The target is a DUF424 domain-containing protein from Archaea, with this sequence: MRVNMITLRMHTSGSEVLLAAADKDLLDMKFSEGRMRLEVYREFYEGEDASEELLLNRLSMCSSANLVGREVIALAVKHNYIDEDCIIMIGGVPHAQLAKM

The starting binder is an 80-residue miniprotein: MKVSLTFYDEDYGTEVTVTAEKDGDEYTIIIEEDGEVVDEFTESSLYDALNHALQSMILDFGYMNPFARAEIIFEFKKEL

All the structures here are predicted, and every effect on binding is a computational judgement of the modelled interface, not a measurement.

The binder meets the target with two helices and nearby loops. Its first helix lies against target M36, I88 and the chain end at A99 to M101. Its second helix runs from target Y41, E43 and F44, past H95 and Q97, to a strand surface that includes H11, S13, E16 and L18, where binder K77 forms a salt bridge with E16. To one side, binder D9, D11 and Y12 gather around target R37. Edits always refer to binder residues, and each design is built on the running best, initially the starting binder.

With F67N in place, the binder is predicted to underperform the running best. In the second helix, F67 rests against target E43 and F44. The small, polar asparagine reaches only F44, and probably covers that aromatic surface less well. A new hydrogen bond from binder Y63 to target E39 does not make up the difference.

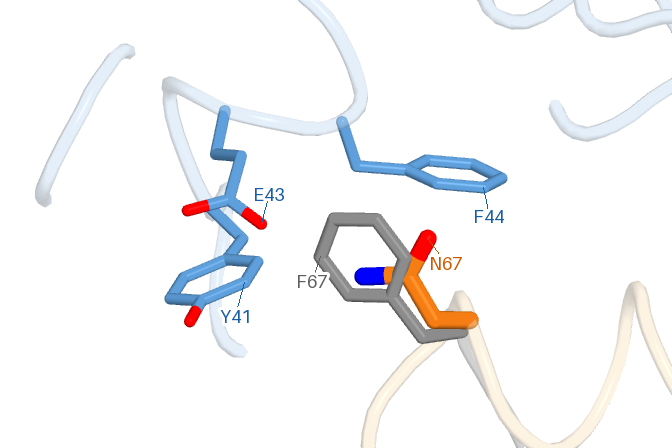
The F67N edit beside target Y41, E43 and F44, with the old side chain in gray, the new one in orange and target residues in blue. The close-ups each come from a single predicted structure, whose polar contacts are dashed; the text counts only contacts that most of the models share.

Predicted engagement of the target by the F67L variant wanes. Leucine keeps the position hydrophobic and still meets target F44, but it loses E43, and binder A70 also comes away from F44. Hydrophobicity alone seems a poor substitute for the broad, flat ring.

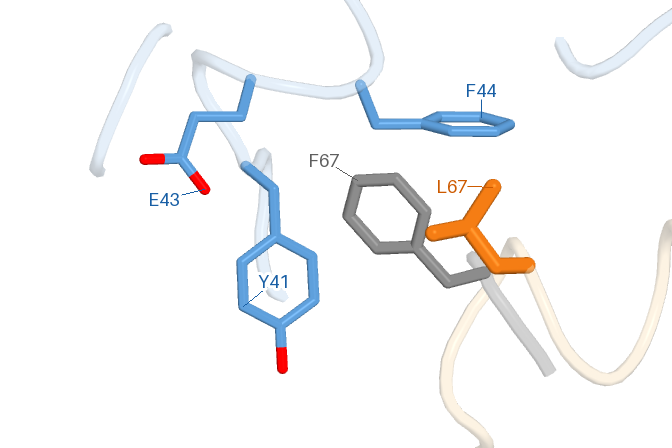
The F67L edit with target Y41, E43 and F44.

Once Y12W is made, the modelled interaction stays about as strong as in the running best. The loop tyrosine lies against target R37, and tryptophan extends to R35 as well, while binder M64 picks up target I90. Aromatic rings often sit well against arginine, but the added contact brings no clear benefit, so Y12 stays.

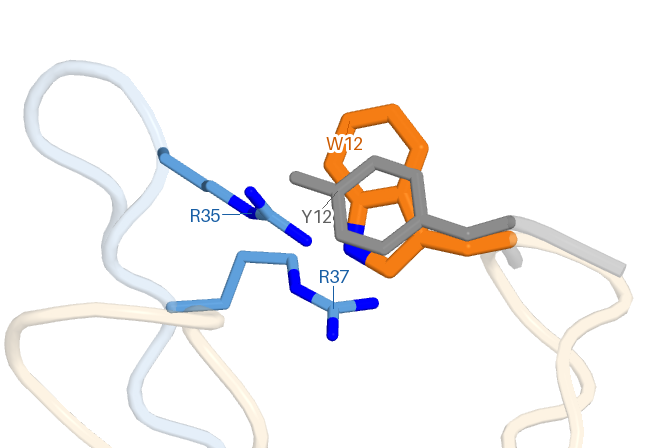
The Y12W edit with target R35 and R37.

The predicted consequence of F67E is weakened binding. Glutamate keeps contact with target F44 and gives up E43, although binder Y12 gains target R35. Besides removing the ring, this edit puts a negative charge near the acidic E43, which may add to the cost.

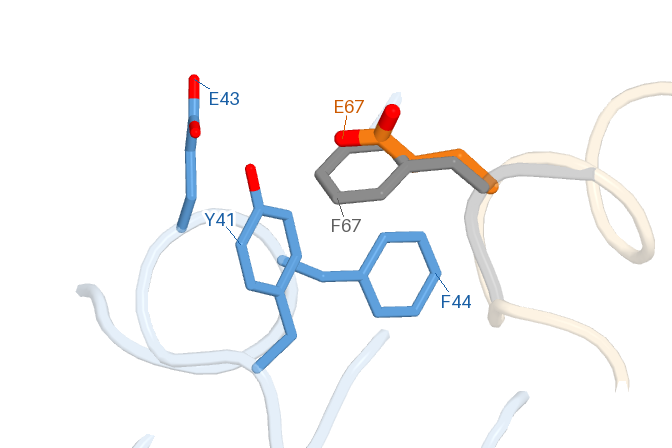
The F67E edit with target Y41, E43 and F44.

For P66W, computed binding moves sharply downward. The proline sits at the start of the second helix, against target Y41 and F44. The variant cannot be placed reliably on the target, so there are no new contacts to read. A plausible explanation is that tryptophan is too large for a space that suits a compact proline.

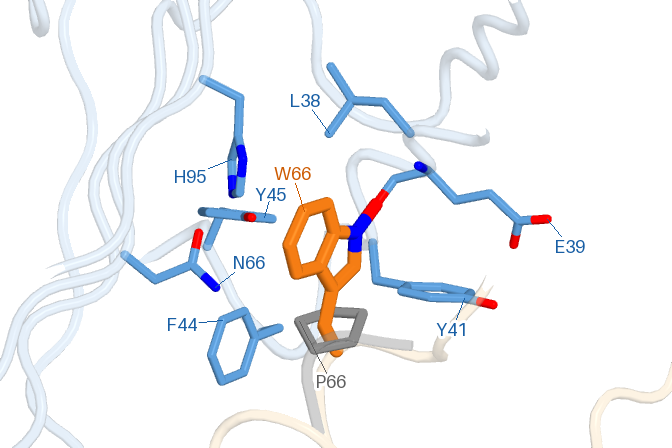
The P66W edit among target L38, E39, Y41, F44, Y45, N66 and H95.

The Y47F form of the binder is expected to grip the target about as tightly as the running best. From the first helix, either ring lies along target A99, K100 and M101, suggesting that the tyrosine hydroxyl contributes little. The starting binder remains the running best.

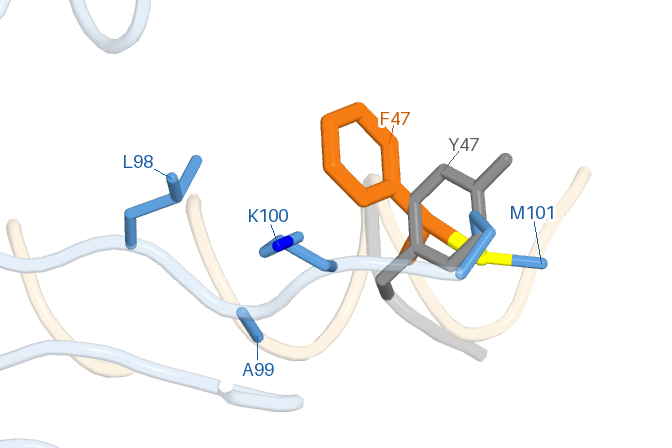
The Y47F edit with target L98, A99, K100 and M101.

With F61L and R69N in place, the binder is predicted to outbind the running best. At the end of the first helix, F61 only grazes target R35, whereas L61 hydrogen bonds to it through the binder backbone, as D60 ceases to do so. In the second helix, R69 hydrogen bonds to target H95 and Q97, and the shorter N69 keeps Q97 alone.

Nearby, binder M64 now meets target H95, binder F67 reaches target Y41, and binder D11 is no longer close to the like charge of target E39. Smaller side chains may let the surfaces settle together better, though neither edit can be credited separately. Both are carried forward in the new running best.

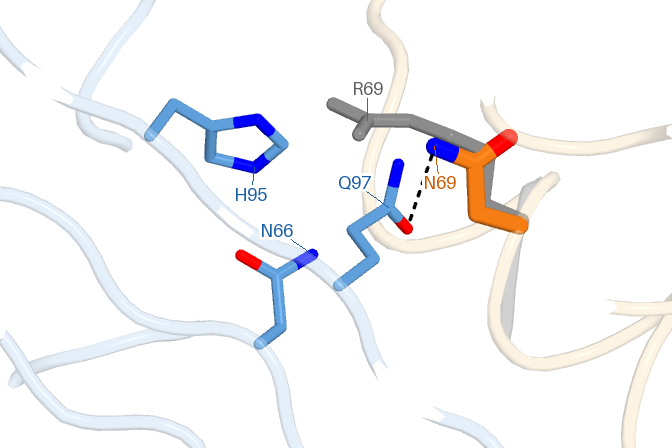
The R69N edit with target N66, H95 and Q97.

Modelled engagement by the G62K variant falls steeply. G62 lies in the loop between the helices, where its backbone hydrogen bonds to target R37. With lysine there is no dependable model of the complex. The loop may need a backbone shape that favors glycine, and a long, positive side chain could also be unwelcome beside target R35 and R37.

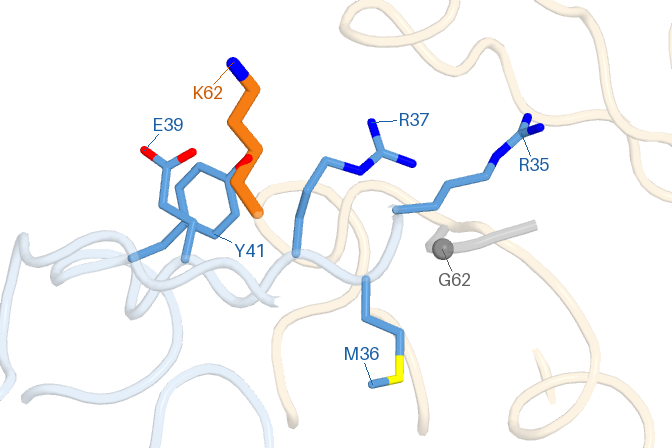
The G62K variant laid onto the earlier design's pose, with target R35, M36, R37, E39 and Y41.

Once A70L is made, the predicted interaction is essentially preserved. Alanine in the second helix touches target F44, and leucine adds H11 and L18. There seems to be room for a larger hydrophobic side chain, but filling it earns no clear gain, and A70 is kept.

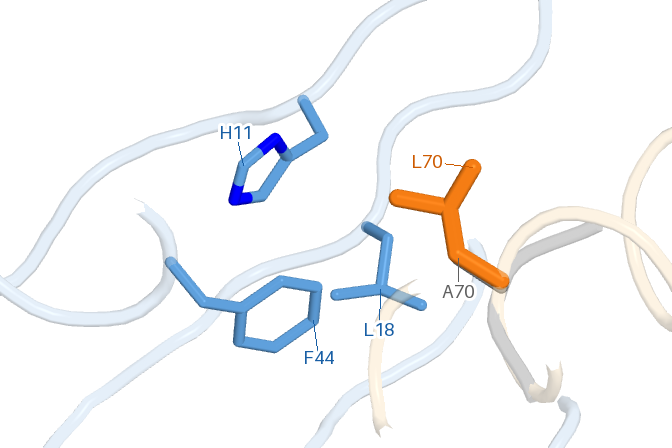
The A70L edit with target H11, L18 and F44.

The computed consequence of L54Y with F74M is greatly weakened binding. In the first helix, Y54 keeps the leucine's contact with target Q97 and adds a hydrogen bond to H95. In the second, F74 spans target H11, S13, E16 and L18, while M74 meets F44 instead. The whole binder shifts, and despite some new contacts, its D11 and Y12 no longer lie against target R37 and its L50 leaves target A99. Added bulk at 54, the lost ring at 74, or both could be responsible.

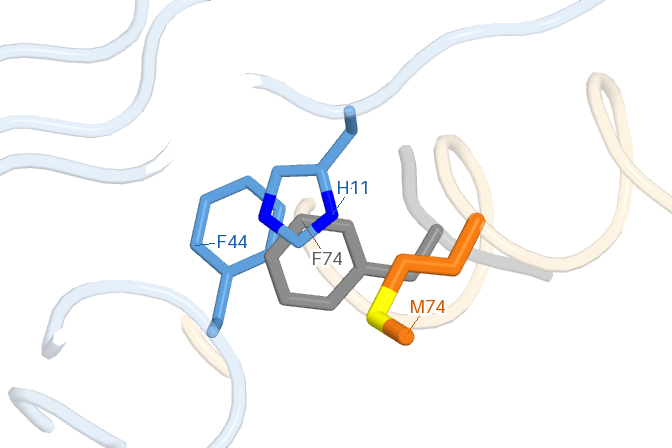
The F74M edit with target H11 and F44, the old binder laid onto the new pose.

For F67L, now on the binder carrying L61 and N69, predicted binding heads steeply downward. Here F67 touches target Y41, E43 and F44, and leucine retains only F44. The penalty is larger than in the starting binder, perhaps because the ring now has the Y41 contact to lose as well.

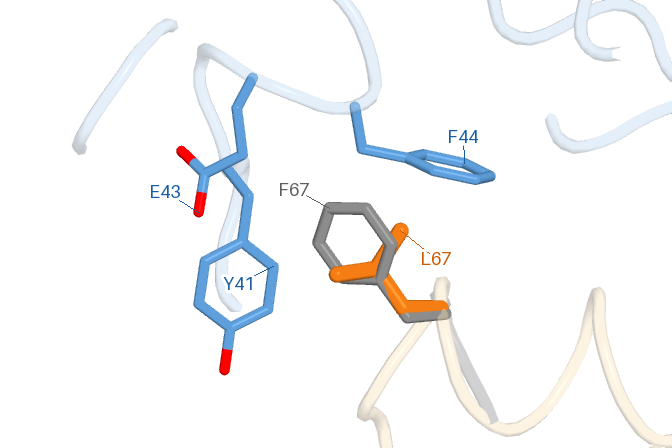
The F67L edit beside target Y41, E43 and F44.

The F67I form is expected to hold the target less tightly. Isoleucine loses target Y41 and E43 and only brushes F44, while binder L54 parts from target Q97. As with leucine, a branched aliphatic side chain seems unable to cover the patch that the ring does.

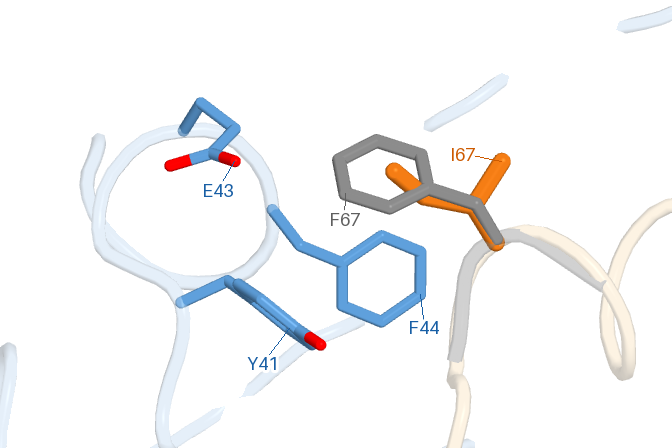
The F67I edit with target Y41, E43 and F44.

With F67Y and F74A in place, the binder is predicted to fall short of the running best. Y67 is aromatic, yet contacts only target F44. A74 gives up the spread across target H11, S13, E16 and L18 for a faint touch on E16. Both positions lose contact, so the cost cannot be assigned to either one.

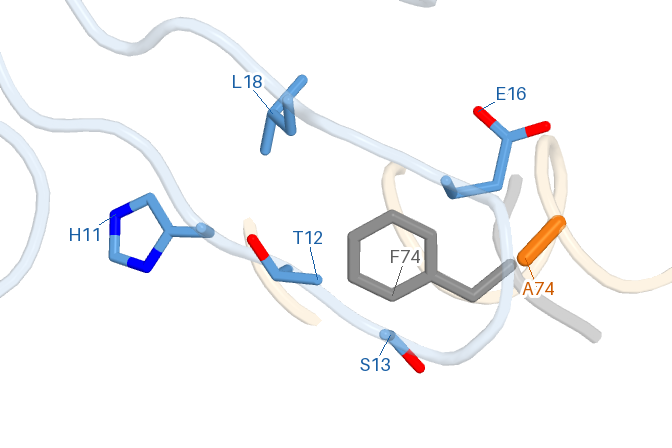
The F74A edit with target H11, T12, S13, E16 and L18.

Computed engagement by the variant carrying D60Q and Y63Q is about unchanged. Before and after, position 60 in the first helix only skims target R35, and position 63 in the loop only skims R37. Binder G62 gains a hydrogen bond between its backbone and that of target R37, without evident benefit. These side chains look peripheral, and neither edit is kept.

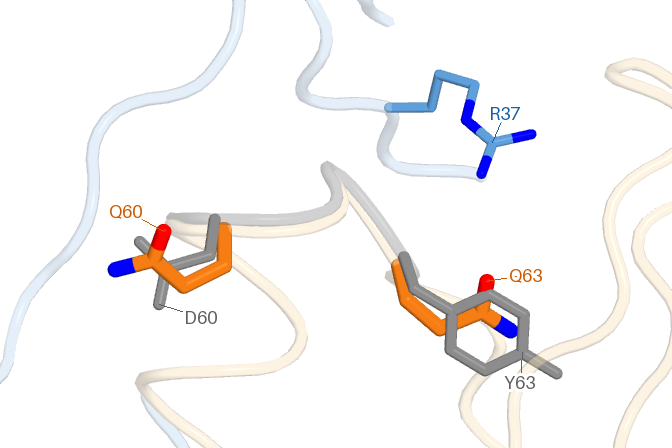
The Y63Q and D60Q edits with target R37.

Once Y47A is made, the predicted interaction is greatly strengthened. In the running best, the tyrosine lies against target A99 and K100, whereas alanine touches M101. These contacts alone do not explain so large a gain. Since phenylalanine made little difference earlier, one inference is that either ring hinders the fit of the first helix against the target's chain end. This design becomes the running best, with A47 joining L61 and N69.

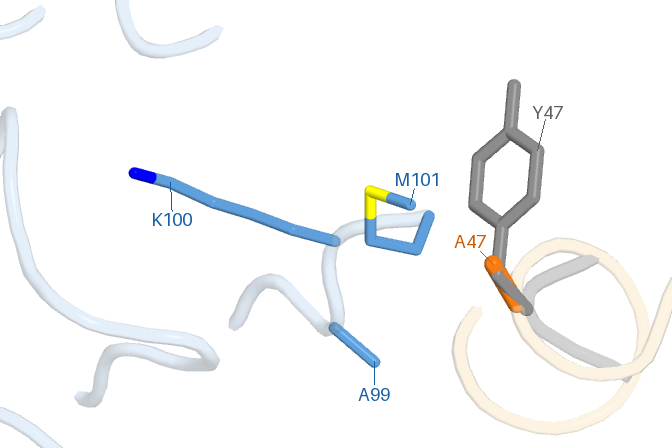
The Y47A edit with target A99, K100 and M101.

The modelled consequence of L61W with F74Y is weaker binding. L61 lightly touches target R35 and R37 in the running best, and W61 makes a backbone hydrogen bond to R35, while binder Y12 loses its own bond to that residue. Y74 keeps target S13 and E16 but loses H11 and L18. A hydroxyl may fit poorly on this partly hydrophobic surface, though the bulky tryptophan could also contribute.

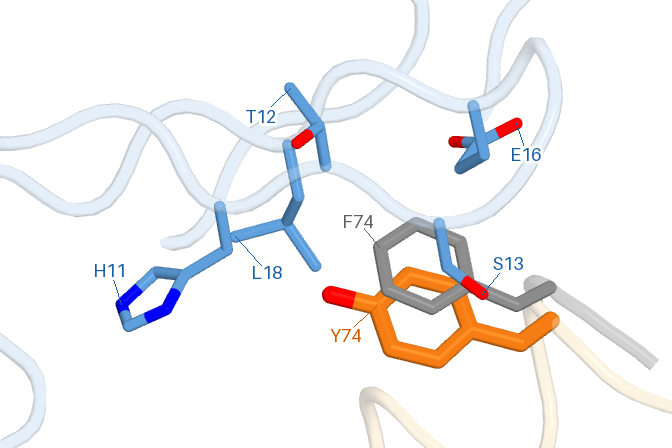
The F74Y edit with target H11, T12, S13, E16 and L18.

For Y12Q with G62D, the predicted direction of binding is downward. Y12 lies against target R35 and R37 and hydrogen bonds to the R35 backbone, whereas glutamine scarcely reaches R35. D62 contacts target M36 and forms a salt bridge with R35, but the glycine's backbone bond to R37 is gone. So are the salt bridges from binder D9 to target R37 and from binder E33 to target R35. Together, the edits seem to disrupt more around these arginines than the new charge pair repays.

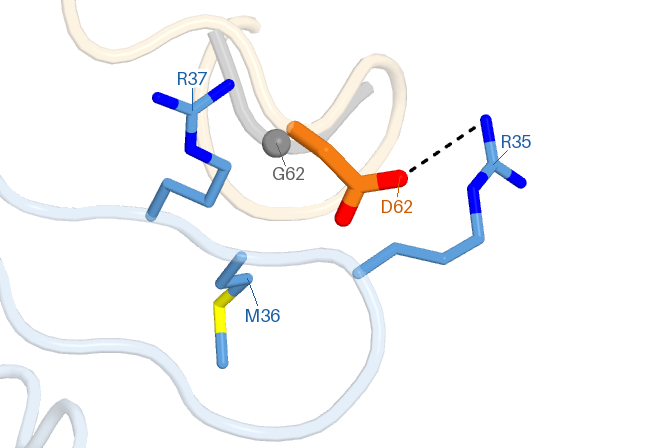
The G62D edit with target R35, M36 and R37.

The M64N form is predicted to grip the target more tightly. The loop methionine rests against target R37, L38 and H95. Asparagine instead hydrogen bonds to the R37 backbone and to H95, and binder L61 gains a backbone bond to target R37, although binder Y12 loses its bond to R35. A short amide, able both to donate and to accept hydrogen bonds, appears to suit the polar groups along these target strands. The edit is carried forward.

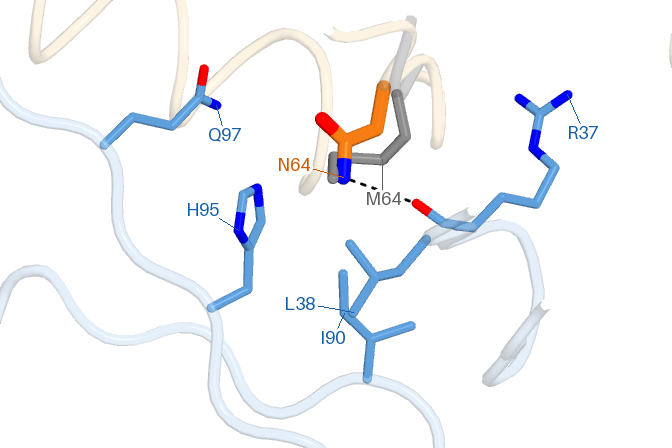
The M64N edit with target R37, L38, I90, H95 and Q97.

The best design overall carries Y47A, F61L, M64N and R69N. Its interface is modelled with confidence, and it is predicted to bind far better than the starting binder. Its sequence is: MKVSLTFYDEDYGTEVTVTAEKDGDEYTIIIEEDGEVVDEFTESSLADALNHALQSMILDLGYNNPFANAEIIFEFKKEL

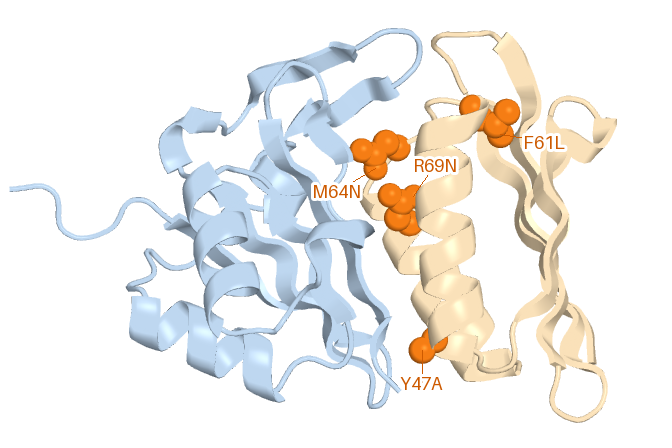
The whole final complex, with the target in pale blue, the binder in pale orange and the side chains that differ from the start as orange spheres.

Against this target, the predictions favor a second helix with phenylalanine at binder position 67, covering target Y41, E43 and F44, and a compact proline beside it at 66. They also favor phenylalanine at 74, across the target surface from H11 to L18, although that evidence comes only from paired edits. At binder position 47, facing the target's chain end, they prefer a small alanine to an aromatic ring.

Around target R35, R37, H95 and Q97, they favor backbone hydrogen bonds and short side chains: glycine at binder position 62, asparagine at 64, and asparagine at 69 together with leucine at 61. The final model also has salt bridges from binder D9, D11 and E33 to those arginines and from binder K77 to target E16, though no edit tests these binder residues directly.

The predictions argue against aliphatic, small polar or acidic replacements at binder position 67, tryptophan at 66, and lysine or probably aspartate at 62. Larger side chains at 12 and 70 are tolerated, but their extra contacts bring no predicted gain in binding.